Client: The target is Activity-regulated cytoskeleton associated protein 1.

Target sequence: SGSGKPAYQIYMEFFQNKQDDHDPIDTFVIQKRALLAQLPSGRHDEETELDLLFGLLNIKYRKHISRHSVHTFKDLLEQGRIIEHNNQED

Starting minibinder: MEEIQEALEELADILKKIAERYKGNKEYAEEFETLLDLLKSIDNLDKDSIARELILGVIIVTRYGDIDNEEFDRIYDKLAEAFGKVFKD

Computed backbone of the complex, before any changes:
Amino acid sequence: SGSGKPAYQIYMEFFQNKQDDHDPIDTFVIQKRALLAQLPSGRHDEETELDLLFGLLNIKYRKHISRHSVHTFKDLLEQGRIIEHNNQED
Amino acid sequence: MEEIQEALEELADILKKIAERYKGNKEYAEEFETLLDLLKSIDNLDKDSIARELILGVIIVTRYGDIDNEEFDRIYDKLAEAFGKVFKD
């Protein structure tokens, strides 16, 4: 069940903040998915949640990850972790 | 309401420019017309209906559009602005 907030308020909170430069992708995705989980069950399938989240990703991820290459959050996290690992080795 | 119209007009302008790039994409054309219709009747729509239409616009351009990162940033900035101005508690 939802929080008690109207859906528009959940969307407002969801879109309010983009991923910060230092925010790891796992933390960011968990936080944003928690917001969407407050919506009525079944409102959005996983592909739709990805559509909503993708533009909020920090540019260091979006410049290497194509929306069309991810179909699940597992896909997104795997690609994001590779980017984070590669940046650490640089 | 004037702030809502401004935010929706700016989002519609962005979507219109994307639609021109992808002429023949029927989903873009339908979503663009929906946003324009929303602007004409915004005073008569409840907040959840407005949010739904904004969300559908984002879904369509993200799923079907080949939009660049600058366009993503502009769309999401305008969306956050619209939600913040329209849906204050």

Consultant: The structures and outcomes I describe are a model's predictions, plausible but not measured.

Client: Is the A51K design an improvement over the starting sequence?

Consultant: No, it's predicted to be a large step backward. The binder's Ala51, in helix 3, rests against the target's Tyr8. With lysine there, no reliable bound arrangement emerges, so a long, charged side chain may simply not fit.

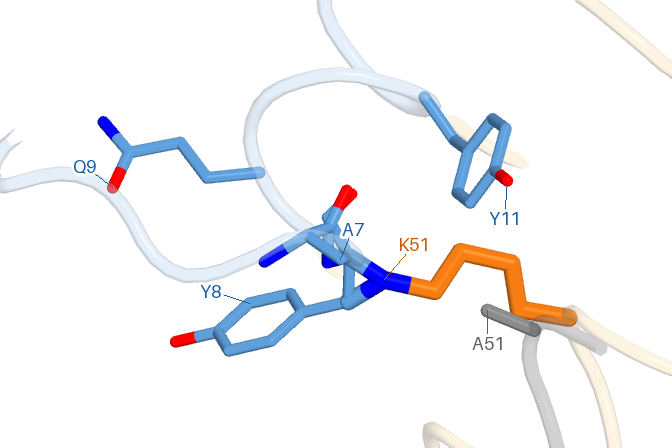
Close-up of A51K, with the old side chain gray, the new one orange, and target residues Ala7, Tyr8, Gln9 and Tyr11 blue. Throughout, dashed lines are the polar contacts of just the one model drawn; some don't hold up in repeat predictions, and the text doesn't count them.

Client: After I59W, how well does the binder bind?

Consultant: Probably far less well. The binder's Ile59, also in helix 3, nestles against target Thr48, Asp51 and Leu52. The tryptophan design cannot be placed with confidence, which suggests the double ring is too bulky.

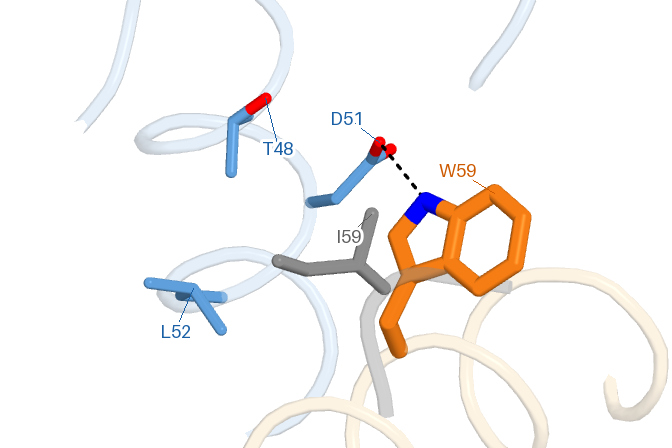
I59W beside target Thr48, Asp51 and Leu52.

Client: In what direction, if any, would F72I move binding?

Consultant: It's expected to stay put, so the parent sequence is unchanged. In binder helix 4, Phe72 touches target Phe54 and Gly55, while isoleucine reaches only Gly55. Binder Thr62 picks up Phe54, perhaps compensating, although binder Ile59 loses target Leu52.

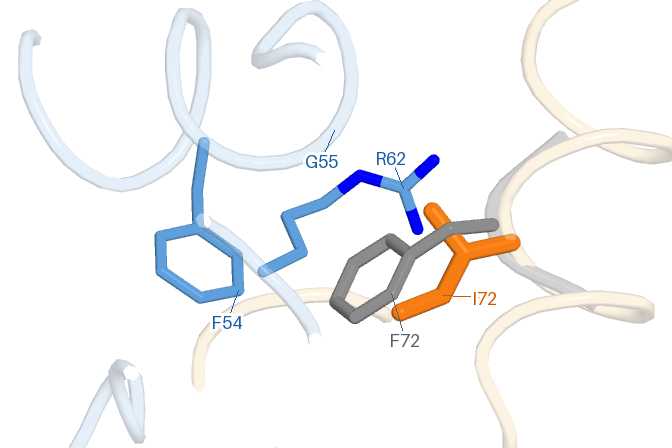
F72I with target Phe54, Gly55 and Arg62.

Client: How does F83M+G84Q change affinity?

Consultant: It probably raises it. In helix 4, Met83 keeps the phenylalanine's contacts with target Tyr11, Met12 and Phe15. Binder Gly84 has no steady partner, whereas Gln84 lies against Met12, as binder Phe87 now does too. Fuller cover of that hydrophobic side chain may explain the gain, though neither replacement can be credited alone. Both join the parent sequence.

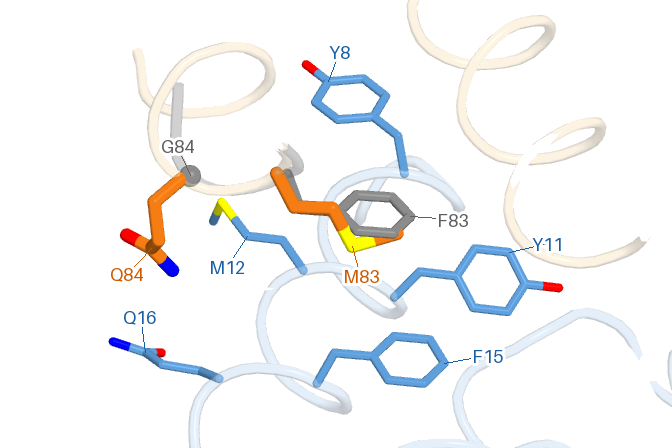
F83M+G84Q among target Tyr8, Tyr11, Met12, Phe15 and Gln16.

Client: Is binding lost with T62D+N69D?

Consultant: Yes, predicted binding declines steeply. Binder Thr62 touches target Asp51 and Arg67 and hydrogen-bonds to the Asp51 backbone. Binder Asn69 touches target Ile59 and Arg62, hydrogen-bonding to the latter. The aspartate pair gives no dependable complex. Repulsion between the new Asp62 and target Asp51 is plausible, but either replacement could be responsible.

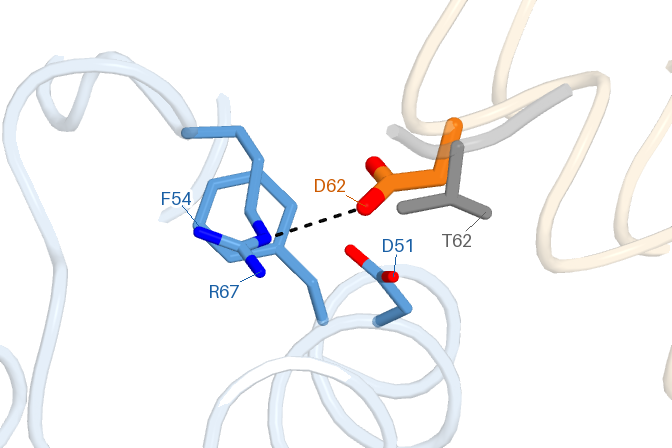
T62D near target Asp51, Phe54 and Arg67.

Client: Does K16E improve on the parent sequence?

Consultant: No, it's a predicted step backward. Binder position 16 is in helix 1, where neither lysine nor glutamate makes steady contact with the target. The charge reverses, but the contacts don't explain the result.

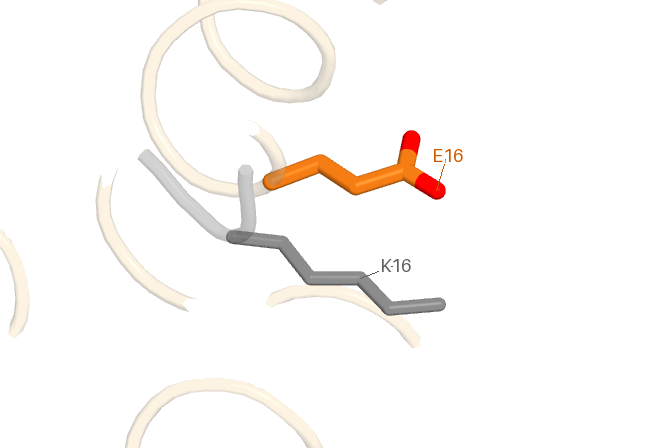
K16E, with no target residue close enough to draw.

Client: How well does the binder bind after T62V?

Consultant: Probably better than before. Valine swaps threonine's hydroxyl for a methyl, giving up the hydrogen bond to the target's Asp51 backbone while still touching Asp51 and Arg67. I infer that a compact, nonpolar fit matters more at this helix 3 position than that bond. T62V joins F83M+G84Q in the parent sequence.

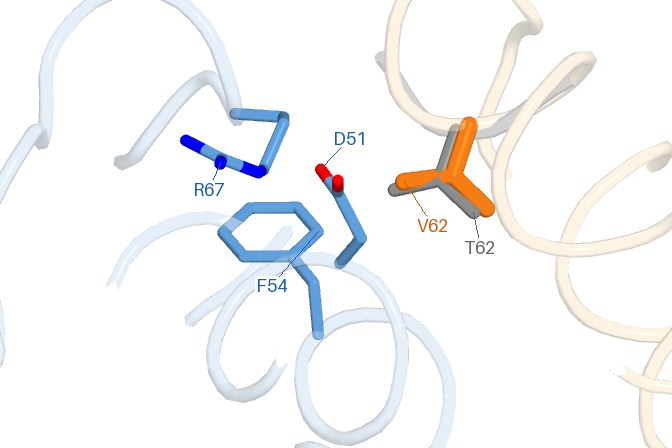
T62V near target Asp51, Phe54 and Arg67.

Client: Which way, if any, would N69H move binding?

Consultant: Sharply downward, by prediction. In helix 4, histidine keeps most of the asparagine's contacts with target Ile59 and Arg62 and adds target Lys63, but loses the hydrogen bond to the Arg62 backbone. The small amide may offer a bonding geometry that the ring cannot match.

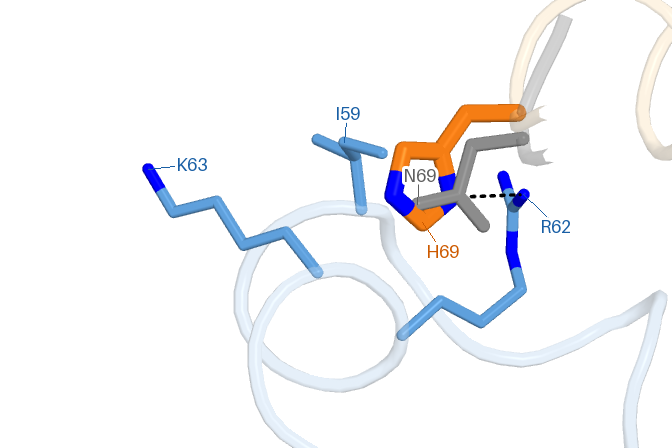
N69H with target Ile59, Arg62 and Lys63.

Client: What does Y76M+F87L do to affinity?

Consultant: It probably lowers it. Binder Tyr76, in helix 4, lies against target Phe15, Gly55 and Leu56 and hydrogen-bonds to the backbone of Asp51 and Leu52. Methionine keeps only Phe15 and Gly55, while binder Leu87 retains target Tyr8 and Met12. Nearby, binder Val58 gains Phe15, and target Phe54 passes from binder Phe72 to Val62. The missing hydrogen bonds may matter, but this design doesn't separate the replacements.

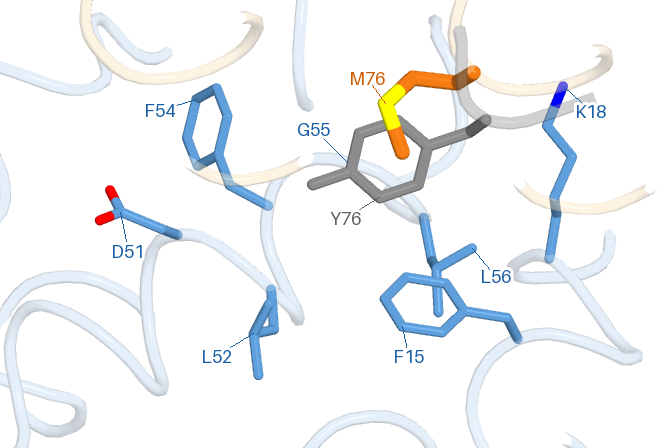
Y76M among target Phe15, Asp51, Leu52, Gly55 and Leu56.

Client: Is binding lost with F87L alone?

Consultant: Yes, modelled binding falls steeply, further than when Y76M accompanies it. Leucine touches target Tyr8 and Met12 from helix 4, just as phenylalanine does. Farther off, binder Asn69 loses its backbone hydrogen bond to target Arg62, and binder Phe72 shifts from target Phe54 to Arg62. The local contacts don't explain so large a drop.

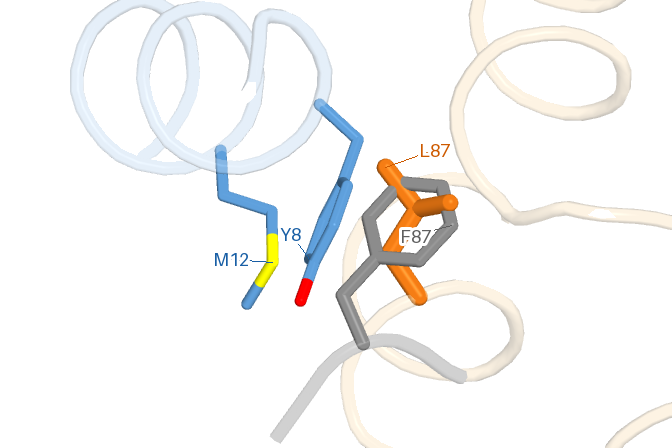
F87L beside target Tyr8 and Met12.

Client: Is the D73Q design an improvement over the parent sequence?

Consultant: No, the prediction is a large step backward. Binder Asp73, in helix 4, forms salt bridges with target Lys18 and Arg62. Neutral glutamine hardly reaches either, suggesting that this basic pair needs a negative partner.

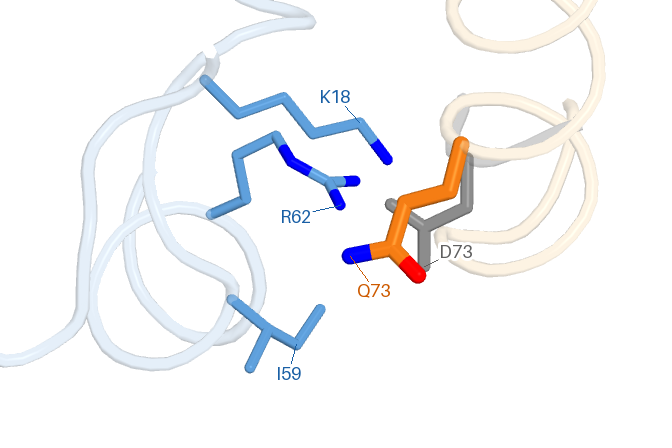
D73Q with target Lys18, Ile59 and Arg62.

Client: After Y76M+A80K, how well does it bind?

Consultant: Probably much less well. In helix 4, Ala80 only grazes target Phe15, whereas lysine settles against Phe15 and Gln16. Binder Met76, however, keeps only Phe15 of the tyrosine's partners. Hydrogen bonds from binder Arg63 to target Thr48 and from the binder's Asn69 backbone to target Arg62 also disappear. The added contact seems not to offset these losses.

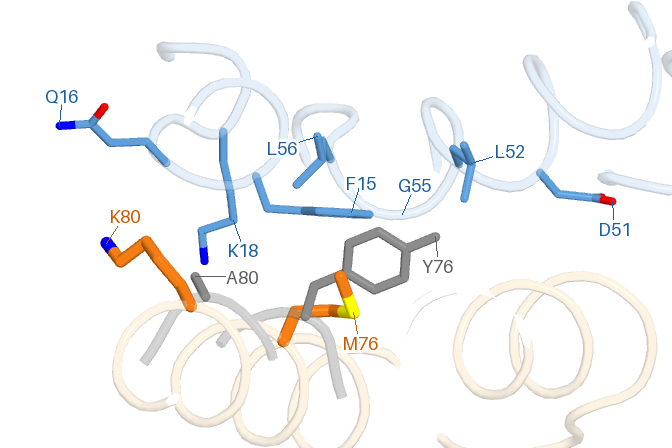
Y76M+A80K among target Phe15, Gln16, Asp51, Leu52 and Gly55.

Client: In what direction, if any, does Y76W shift binding?

Consultant: Far downward, in the model. Tryptophan still meets target Phe15, Gly55 and Leu56, but lacks tyrosine's hydrogen bonds to the Asp51 and Leu52 backbone. Binder Ile59 also parts from both those residues, and binder Arg63 from Asp51, as though the larger ring props helix 3 away.

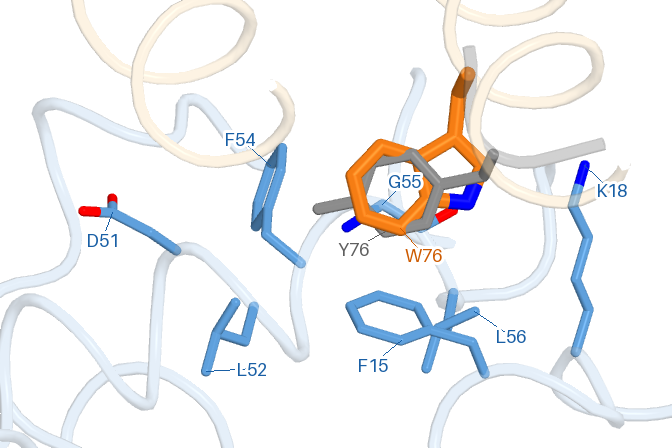
Y76W among target Phe15, Asp51, Leu52, Gly55 and Leu56.

Client: How does Y76F change affinity?

Consultant: It probably lowers it greatly. Only the hydroxyl is removed: the ring still meets target Phe15, Gly55 and Leu56, but the bonds to the Asp51 and Leu52 backbone vanish. Binder Asn69 also loses its backbone bond to target Arg62, which binder Phe72 now touches. This points to the hydroxyl as an anchor that hydrophobic contact cannot replace.

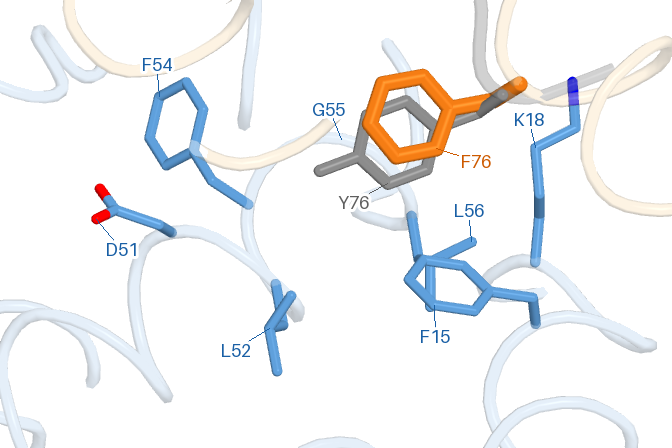
Y76F among target Phe15, Asp51, Leu52, Gly55 and Leu56.

Client: Is binding lost with F87L+K88G?

Consultant: No, it's predicted to be roughly preserved, and the parent sequence stays. Binder Leu87 keeps target Tyr8 and Met12, position 88 only brushes Met12 as either lysine or glycine, and binder Gln84 loses Met12. Glycine apparently offsets the cost of F87L, perhaps by loosening the end of helix 4, but the contacts don't show how.

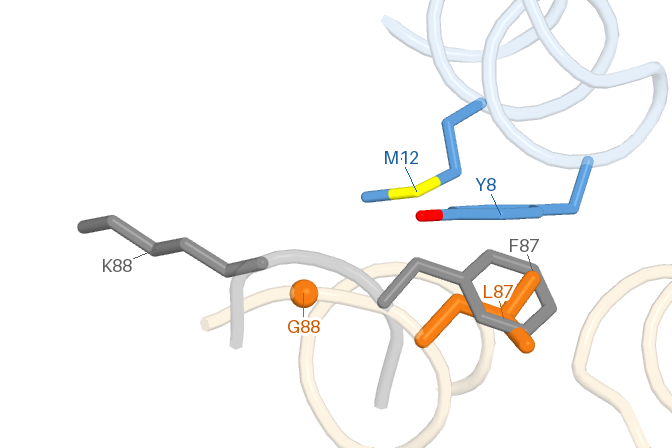
F87L+K88G beside target Tyr8 and Met12.

Client: Does D48E+I55A improve on the parent sequence?

Consultant: No, it's computed to be far worse. In helix 3, Asp48 hydrogen-bonds to the target's Tyr8 backbone, and glutamate extends that to bonding and packing with both Ala7 and Tyr8. But binder Ile55 touches target Tyr11, Phe15 and Leu52, whereas alanine reaches only Tyr11. A gap over that hydrophobic patch may outweigh the new contacts, though neither replacement is isolated.

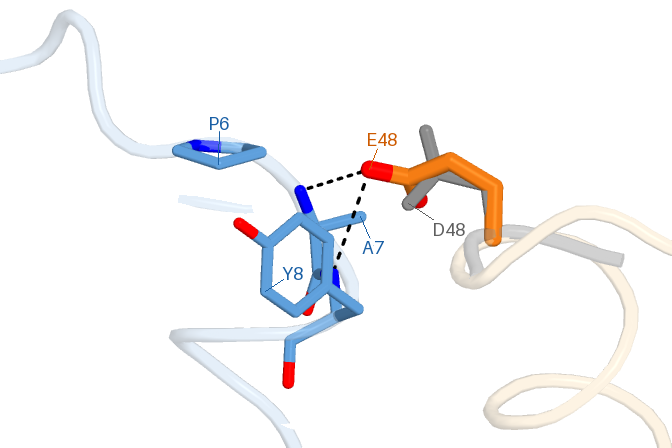
D48E near target Pro6, Ala7 and Tyr8.

Client: After D48E+A80K, how well does the binder bind?

Consultant: Probably far less well. In the parent sequence, Asp48 bonds to the target's Tyr8 backbone and Ala80 skims target Phe15. With both lengthened, the binder has no trustworthy placement, so there are no new contacts to interpret. Crowding is possible, but I can't assign it to either position.

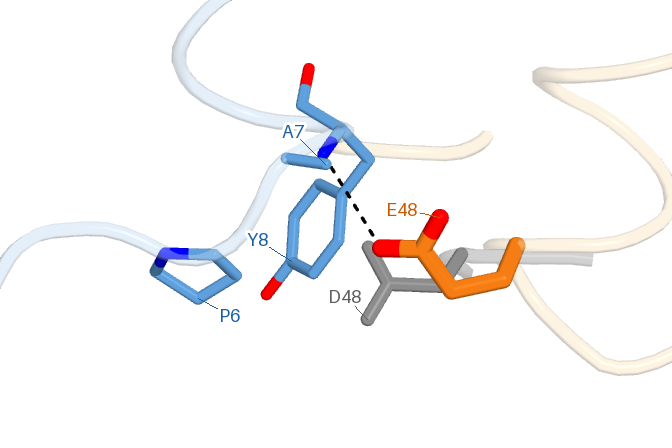
D48E alongside target Pro6, Ala7 and Tyr8.

Client: Which design comes out best overall?

Consultant: The one carrying T62V+F83M+G84Q. It's predicted to bind far better than the starting sequence, and its interface is modelled with confidence.

Final sequence: MEEIQEALEELADILKKIAERYKGNKEYAEEFETLLDLLKSIDNLDKDSIARELILGVIIVVRYGDIDNEEFDRIYDKLAEAMQKVFKD

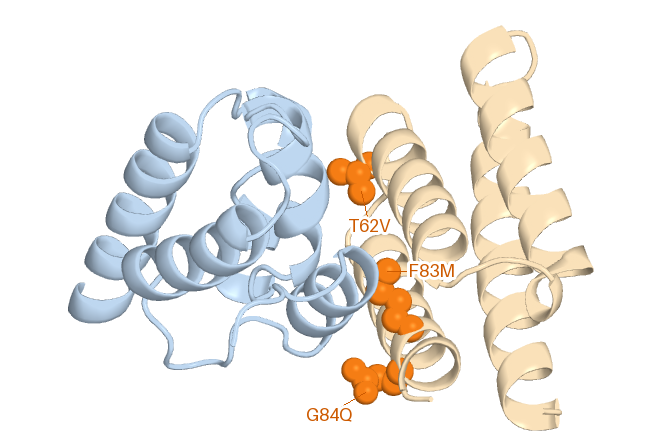
The whole final complex, with the target pale blue, the binder pale orange and the side chains that differ from the start as orange spheres.

Client: What does this target want from a binder?

Consultant: The predictions favor a hydrophobic face on helices 3 and 4, held by well-placed polar groups. On binder helix 3, that means small Ala51 against target Tyr8, branched Ile55 and Ile59 around target Leu52, and compact, nonpolar Val62, with Arg63 forming a salt bridge to target Asp51.

On binder helix 4, they favor Tyr76 with its hydroxyl bonded to the target backbone, the Asn69 amide at target Arg62, and negative Asp73 between target Lys18 and Arg62. Binder Met83, Gln84 and Phe87 together cover target Met12, while position 72 tolerates isoleucine.

They argue against lysine at binder position 51, tryptophan at 59, histidine at 69, glutamate at 16, neutralizing Asp73, replacing Tyr76, and F87L without K88G. Aspartates at 62 and 69, glutamate at 48, alanine at 55 and lysine at 80 also look risky, though that evidence comes only from paired replacements.